Let's begin with a valine. It sits on a loop of our target, a ferredoxin from Actinomycetes, between a cysteine and a glycine, offering a hydrophobic side chain amid exposed backbone.

Here is the target: MKITVDRTLCVGSGMCALTAPTVFDQDEVDGTVRLLDPSPGEAHHAAAREAEESCPAAAIRISNGNP

And here is our starting design, a helical minibinder of 83 residues: SIRRAVKRIRYGFRRQRRIIEEYKDEFPDLARELRNLINEEEELIEEIDNEDSEEVIERKFRQVLAKHQVALTIAALILRLAQ

Computed backbone of the complex, before any changes:
């Protein structure tokens, strides 16, 4: 699983860092998402996908060979 | 926990206020709606900070989340229209 974030699209939900705290953090200065782990282990895949699904601005993109 | 979620929501207000300032002349009605929602969220969060009752804290937090969802939708709309 490969993850990228586009901080220019981020609306500062804070939910990504709450939902998948090992993968995402939140920048304390501007409130936007920060990517902690662009290739998380399988144990964190479900949380990362949930964070992507719940992002209203589509700032998170997940790609891989994962079905 | 509610305290971690509140912290995350507070940090997000910084981004949302930036969006308001940048686009208030282009989208004044949307920016006003977003500002009103953020102000309402902050007020509820301050009440949560001062509250001892878990039941009251949870009730107010559900109100914060409902308002937060709408605010995020408006912020996303502003950014989409600005493209």
């Amino acid at each position: 699983m490969k993850i990228t974030v586009d901080r220019t699209l981020c609306v500062g939900s804070g939910m990504c860092a709450l939902t998948a705290p090992t993968v995402f953090d939140q920048d304390e200065v501007d409130g936007t998402v920060r990517l902690l782990d662009p290739s998380p282990g399988e144990a964190h895949h479900a949380a990362a996908r949930e964070a992507e699904e719940s992002c209203p601005a589509a700032a998170i993109r997940i790609s891989n060979g994962n079905p | 926990s509610i305290r971690r979620a509140v912290k995350r929501i507070r940090y997000g207000f910084r981004r949302q206020r930036r969006i308001i300032e940048e686009y208030k002349d282009e989208f004044p009605d949307l920016a006003r709606e977003l500002r009103n929602l953020i102000n309402e969220e902050e007020e509820l969060i301050e009440e949560i900070d001062n509250e001892d009752s878990e039941e009251v804290i949870e009730r107010k937090f559900r109100q914060v989340l409902a308002k937060h969802q709408v605010a995020l939708t408006i912020a996303a709309l502003i950014l989409r229209l600005a493209q």

Every structure and binding outcome here is a computed best guess, not a measurement. We compare each mutant with the reference, meaning the best design so far.

## Mutant 1: R8H and E21R

On binder helix 1, R8 touches target G14, A17 and Q26 and forms a salt bridge with D25, while binder E21 has no lasting contact. The binder bearing both replacements is predicted to perform like the reference, so we keep neither. H8 trades the salt bridge and A17 for target L18 and another hydrogen bond to Q26, perhaps an even exchange.

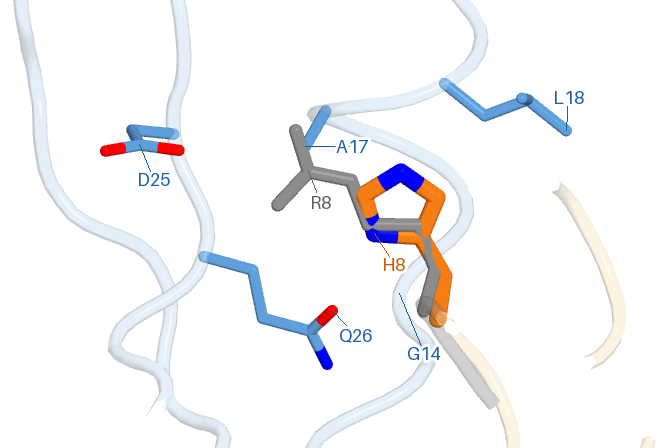
R8H beside target G14, A17, L18, D25 and Q26, with the old side chain gray, the new one orange and the target blue. Throughout, dashed lines are the polar contacts of just the one model drawn; the text counts only contacts that most of the models share.

## Mutant 2: R14H and L72T

Binder R14 hydrogen-bonds to the backbone of target E28, and L72, on helix 3, rests against target V11 and S13. The predicted binding call is greatly improved, and this becomes our reference. H14 lies against target V29 and D30, and T72 adds target P56. Binder H68 settles against target S13, though binder Q16 loses its bond to target G12. Shorter side chains may let the helices sit closer, but we cannot credit either alone.

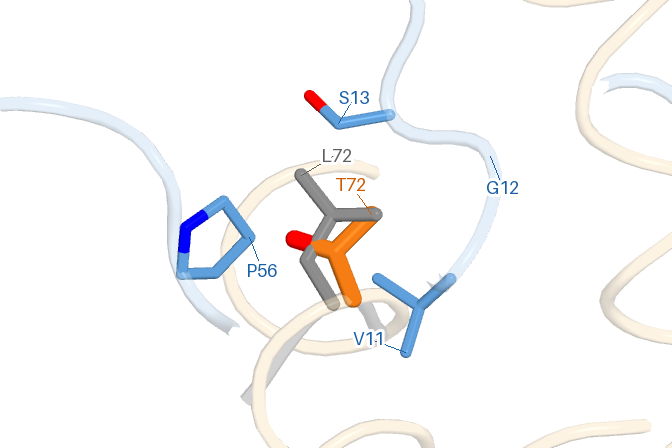
L72T with target V11, G12, S13 and P56.

## Mutant 3: R8H

Now binder R8, salt-bridged to target D25, is replaced by itself. In terms of predicted binding, R8H makes the binder superior to the reference, and we carry it forward. Histidine again gains target L18 and a hydrogen bond to Q26, so its compact ring seems to suit this spot. The earlier tie may reflect E21R or the different background.

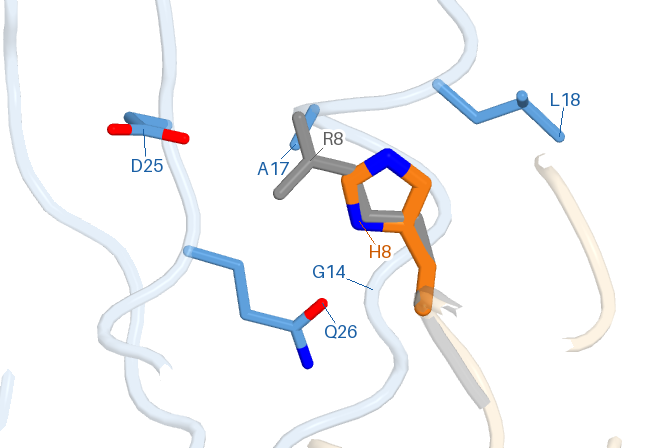
R8H with target G14, A17, L18, D25 and Q26.

## Mutant 4: R4N and H68E

Binder R4 leans on target L18, while H68, on helix 3, touches target S13 and hydrogen-bonds to its backbone. There is reason to expect that this pair makes binding much weaker. Both new residues merely graze the target, and binder I9 leaves target M15. Asparagine may be too short, and glutamate cannot donate a hydrogen bond as histidine can.

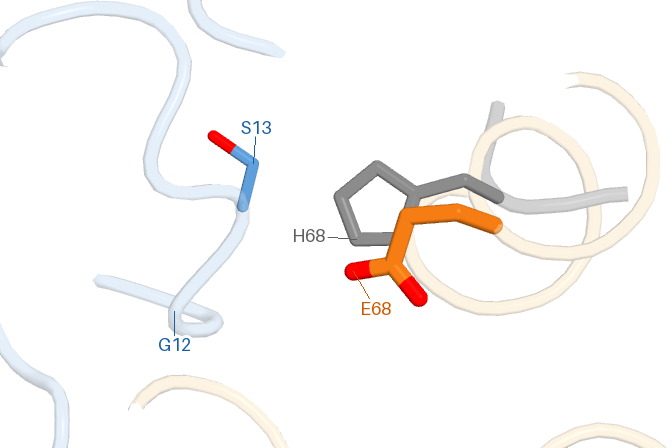
H68E with target G12 and S13.

## Mutant 5: K60L

K60, on binder helix 3, makes no consistent contact. The binder bearing K60L is predicted to perform like the reference, which stays. Binder R15 picks up target G31, but the leucine remains outside the interface, which probably explains the tie.

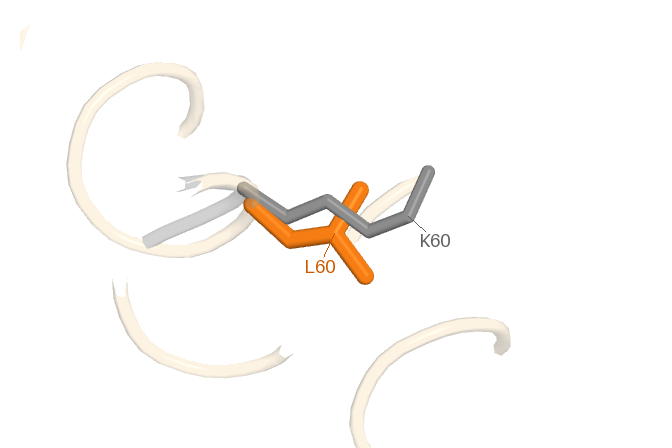
K60L, with no target residue near enough to draw.

## Mutant 6: H8Q and A75V

Binder H8 meets target G14, L18 and Q26, and A75, on helix 3, sits against target V11. For this pair, the computed call is greatly weakened binding. The binder can no longer be placed reliably, so we have no contacts to interpret. Losing the ring or crowding target V11 could be responsible.

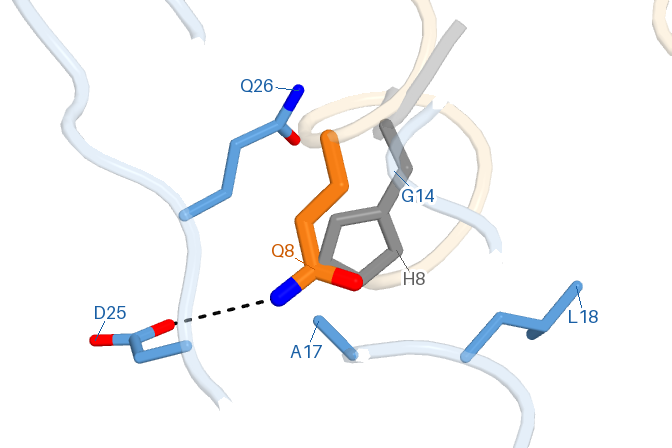
H8Q with target G14, A17, L18, D25 and Q26.

## Mutant 7: A5I and Y11S

On binder helix 1, A5 touches target L18, and Y11 lies across target Q26 and E28. In terms of modelled binding, these replacements presumably make the binder far inferior to the reference. I5 still meets L18, but S11 only brushes target Q26 and G31, and binder H8 loses target G14. Serine probably leaves bare a surface that the ring covers, though isoleucine's bulk may contribute.

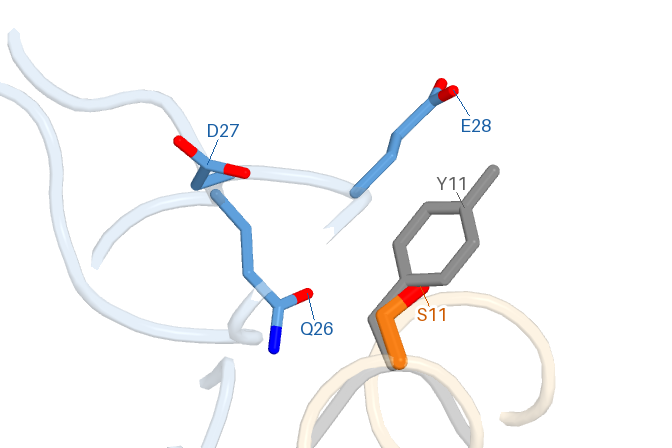
Y11S with target Q26, D27 and E28.

## Mutant 8: R15V

Binder R15, on helix 1, hydrogen-bonds to the backbone of target T8 and C10, touches V11, G12 and T32, and pairs backbone to backbone with D30. We have reason to expect much weaker binding from R15V. Valine keeps nonpolar contacts but none of those bonds, and binder I19 and L79 lose target V11 and L9, respectively. Since this replacement comes alone, we can infer that arginine's reach and hydrogen-bond donors matter.

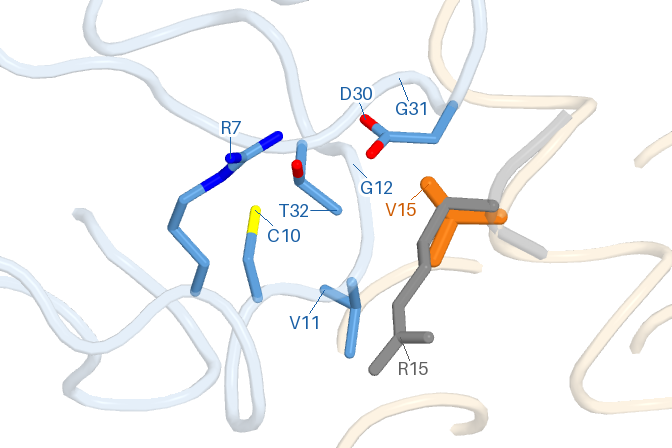
R15V with target R7, C10, V11, G12, D30, G31 and T32.

## Mutant 9: Y11M and R15L

Recall that binder Y11 covers target Q26 and E28, while R15 bonds to target backbone. The binder bearing this pair is predicted to underperform the reference. M11 keeps tyrosine's partners, but L15 touches only target V11. Binder H14 also loses target D30, and binder L79 loses target L9. Again, a hydrophobic side chain seems a poor substitute for arginine.

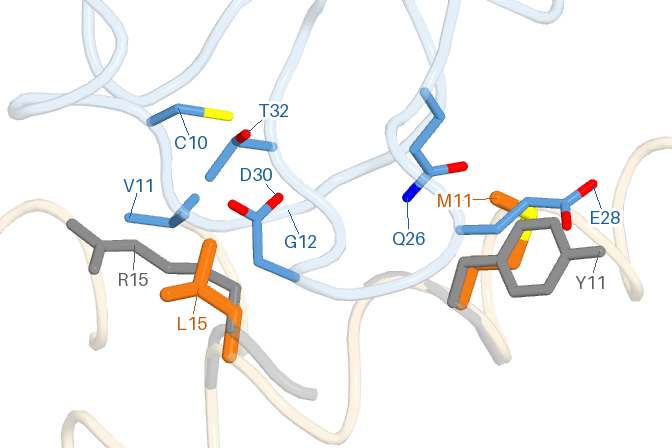
R15L and Y11M with target C10, V11, G12, Q26, E28, D30 and T32.

## Mutant 10: A5N and G12D

Binder A5 contacts target L18, and the binder's G12, on helix 1, skims target V11, G12, Q26 and G31. Here the predicted call is sharply weakened binding. No dependable arrangement of the complex emerges, so contacts cannot tell us why. Aspartate may not fit where glycine does, and polar asparagine may suit the target's leucine poorly.

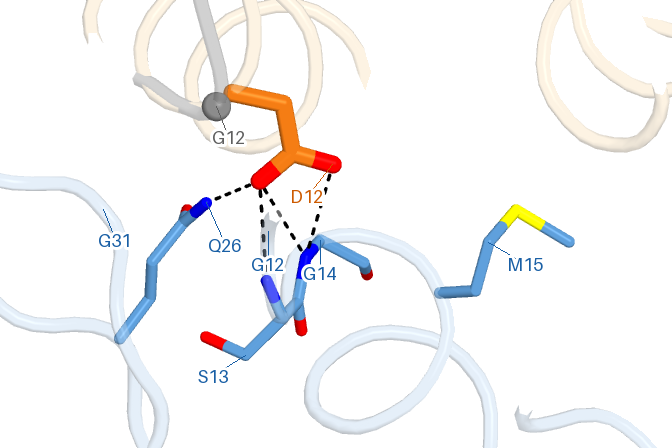
Binder G12D with target G12, S13, G14, M15, Q26 and G31.

## Mutant 11: Y11H and A75V

Binder Y11 rests on target Q26 and E28, and binder A75 on target V11. As far as computed binding goes, this mutant is far inferior to the reference. Its position on the target is too uncertain to read. Both mutants containing A75V share that problem, which suggests crowding at V11, although neither isolates it.

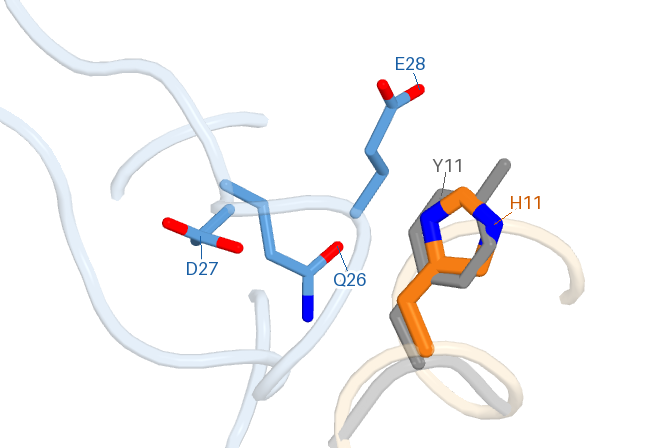
Y11H with target Q26, D27 and E28.

## Mutant 12: R35Q

R35, on binder helix 2, has no regular partner on the target. There is reason to expect that R35Q makes binding neither stronger nor weaker, so we leave it behind. Glutamine finds no partner either. Binder R15 gains target G31 and binder I9 loses target M15, apparently with little net effect.

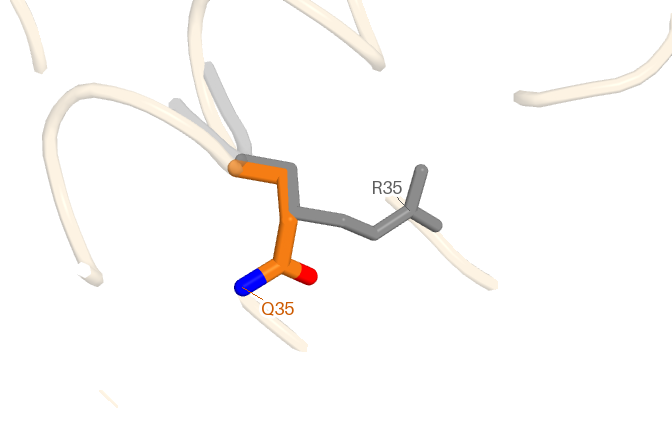
R35Q, with no target residue close enough to show.

## Mutant 13: Q16D and A75S

Both binder positions face target V11: Q16 hydrogen-bonds to its backbone, and A75 nestles against it. The binder bearing these replacements is predicted to underperform the reference by a wide margin. S75 keeps contact, but D16 loses the bond, plausibly because aspartate is shorter and lacks a side-chain donor. Binder I19 and T72 also part from target V11 and P56, respectively.

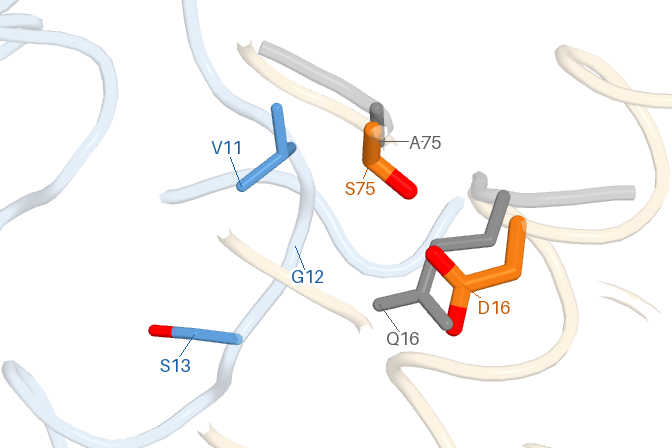
Q16D and A75S with target V11, G12 and S13.

## Mutant 14: A75M and A76V

These neighboring alanines on binder helix 3 touch target V11 and A57, respectively. The modelled call is greatly weakened binding. M75 still meets V11 and V76 adds target P56, yet binder I19 loses target V11 and binder L79 loses target L9. The extra bulk may prop the helices away.

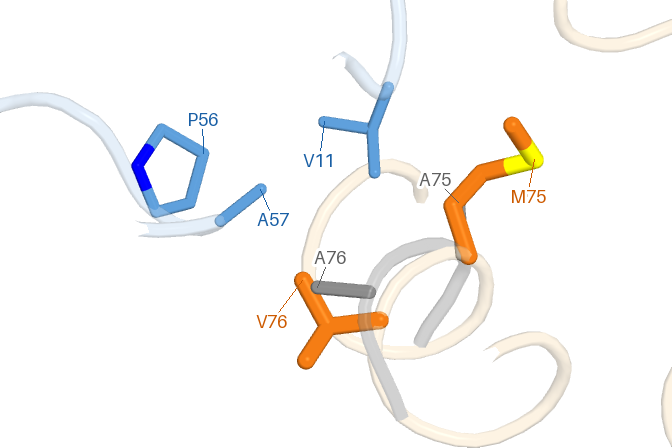
A76V and A75M with target V11, P56 and A57.

## Mutant 15: E46D and L65M

Neither E46, on binder helix 2, nor L65, on helix 3, stays in touch with the target. In terms of predicted binding, the pair makes the binder superior to the reference, and we adopt both. D46 remains out of contact, and M65 just grazes target M15. The contacts don't really explain this gain.

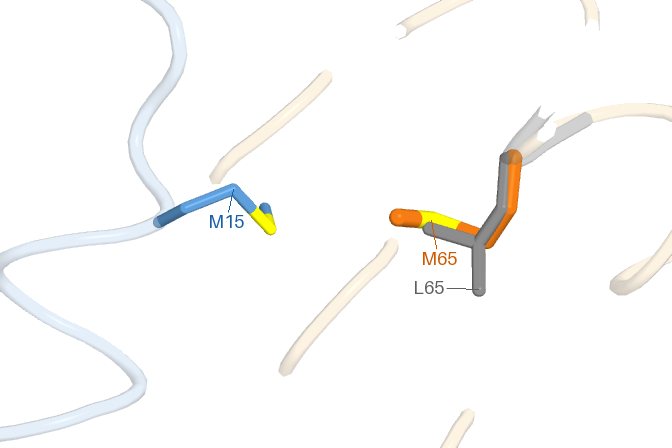
L65M with target M15.

## Mutant 16: T72V and A75G

Binder T72 contacts target V11, S13 and P56, and binder A75 shares V11. We have reason to expect that these replacements make binding much weaker. V72 keeps threonine's partners, but G75 scarcely reaches V11, and binder Q16 loses its hydrogen bond there. Glycine may leave a gap and loosen the helix, though the missing threonine hydroxyl could also matter.

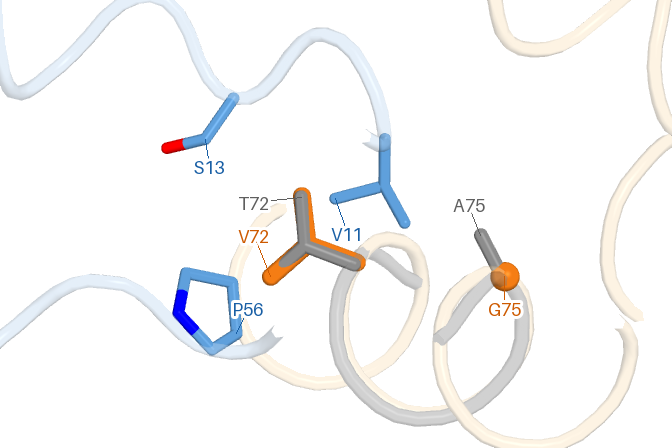
T72V and A75G with target V11, S13 and P56.

## Mutant 17: R4N and A76S

Binder R4 lies along target L18, and binder A76 against target A57. The binder bearing this pair is predicted to fall far short of the reference. S76 keeps A57 and adds a hydrogen bond to the backbone of target P56, while N4 hardly reaches L18. Suspicion falls on R4N, as in mutant 4, but burying serine's hydroxyl may carry its own cost.

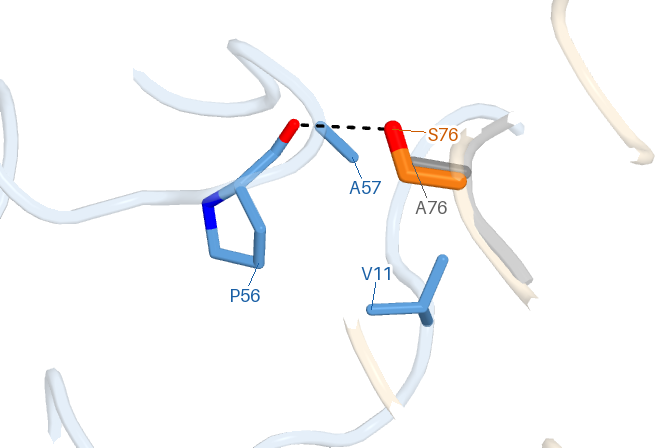
A76S with target V11, P56 and A57.

## Mutant 18: Y11H and I19V

On binder helix 1, Y11 spans target Q26 and E28, and I19 touches target V11. The predicted call is weakened binding. H11 retains only E28, and V19 falls out of contact. Both smaller side chains probably cover too little surface.

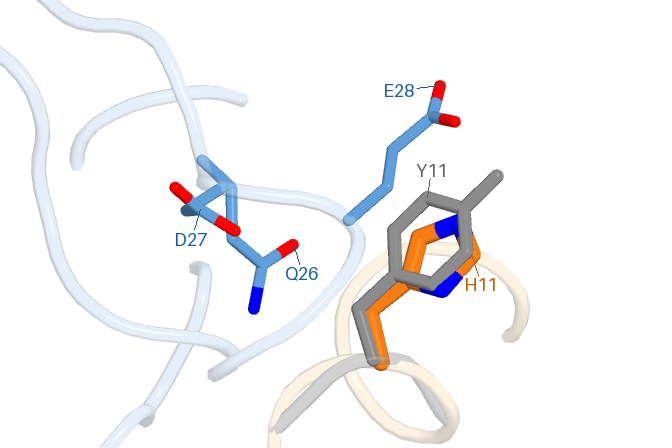
Y11H with target Q26, D27 and E28.

## What this target wants

Our best design is mutant 15, which carries R8H, R14H, E46D, L65M and L72T. Its interface is confidently modelled, and it is predicted to bind far better than the start.

Here is its sequence: SIRRAVKHIRYGFHRQRRIIEEYKDEFPDLARELRNLINEEEELIDEIDNEDSEEVIERKFRQVMAKHQVATTIAALILRLAQ

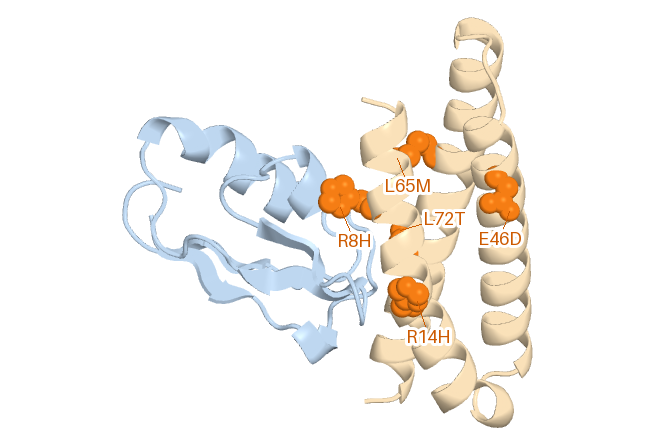
The whole final complex, with the target pale blue, the binder pale orange and side chains that differ from the start as orange spheres.

So what do the predictions favor? First, they favor hydrogen bonds to the target's loop backbone, most clearly from binder R15, supported by Q16 and H68. Second, they favor a snug fit around target V11 and its surroundings, with hydrophobic I19 and L79 and compact T72, A75 and A76 on the binder. Third, along binder helix 1, they favor histidine at 8 and perhaps 14, a broad ring at 11, a long side chain at 4, and probably small residues at 5 and 12.

Most replacements come in pairs, so individual lessons remain tentative. Still, the predictions argue against hydrophobic substitutes for binder R15, acidic residues at 12, 16 or 68, shorter side chains at 4, 11 or 19, and either growing or shrinking the alanine at 75, which faces the valine we began with.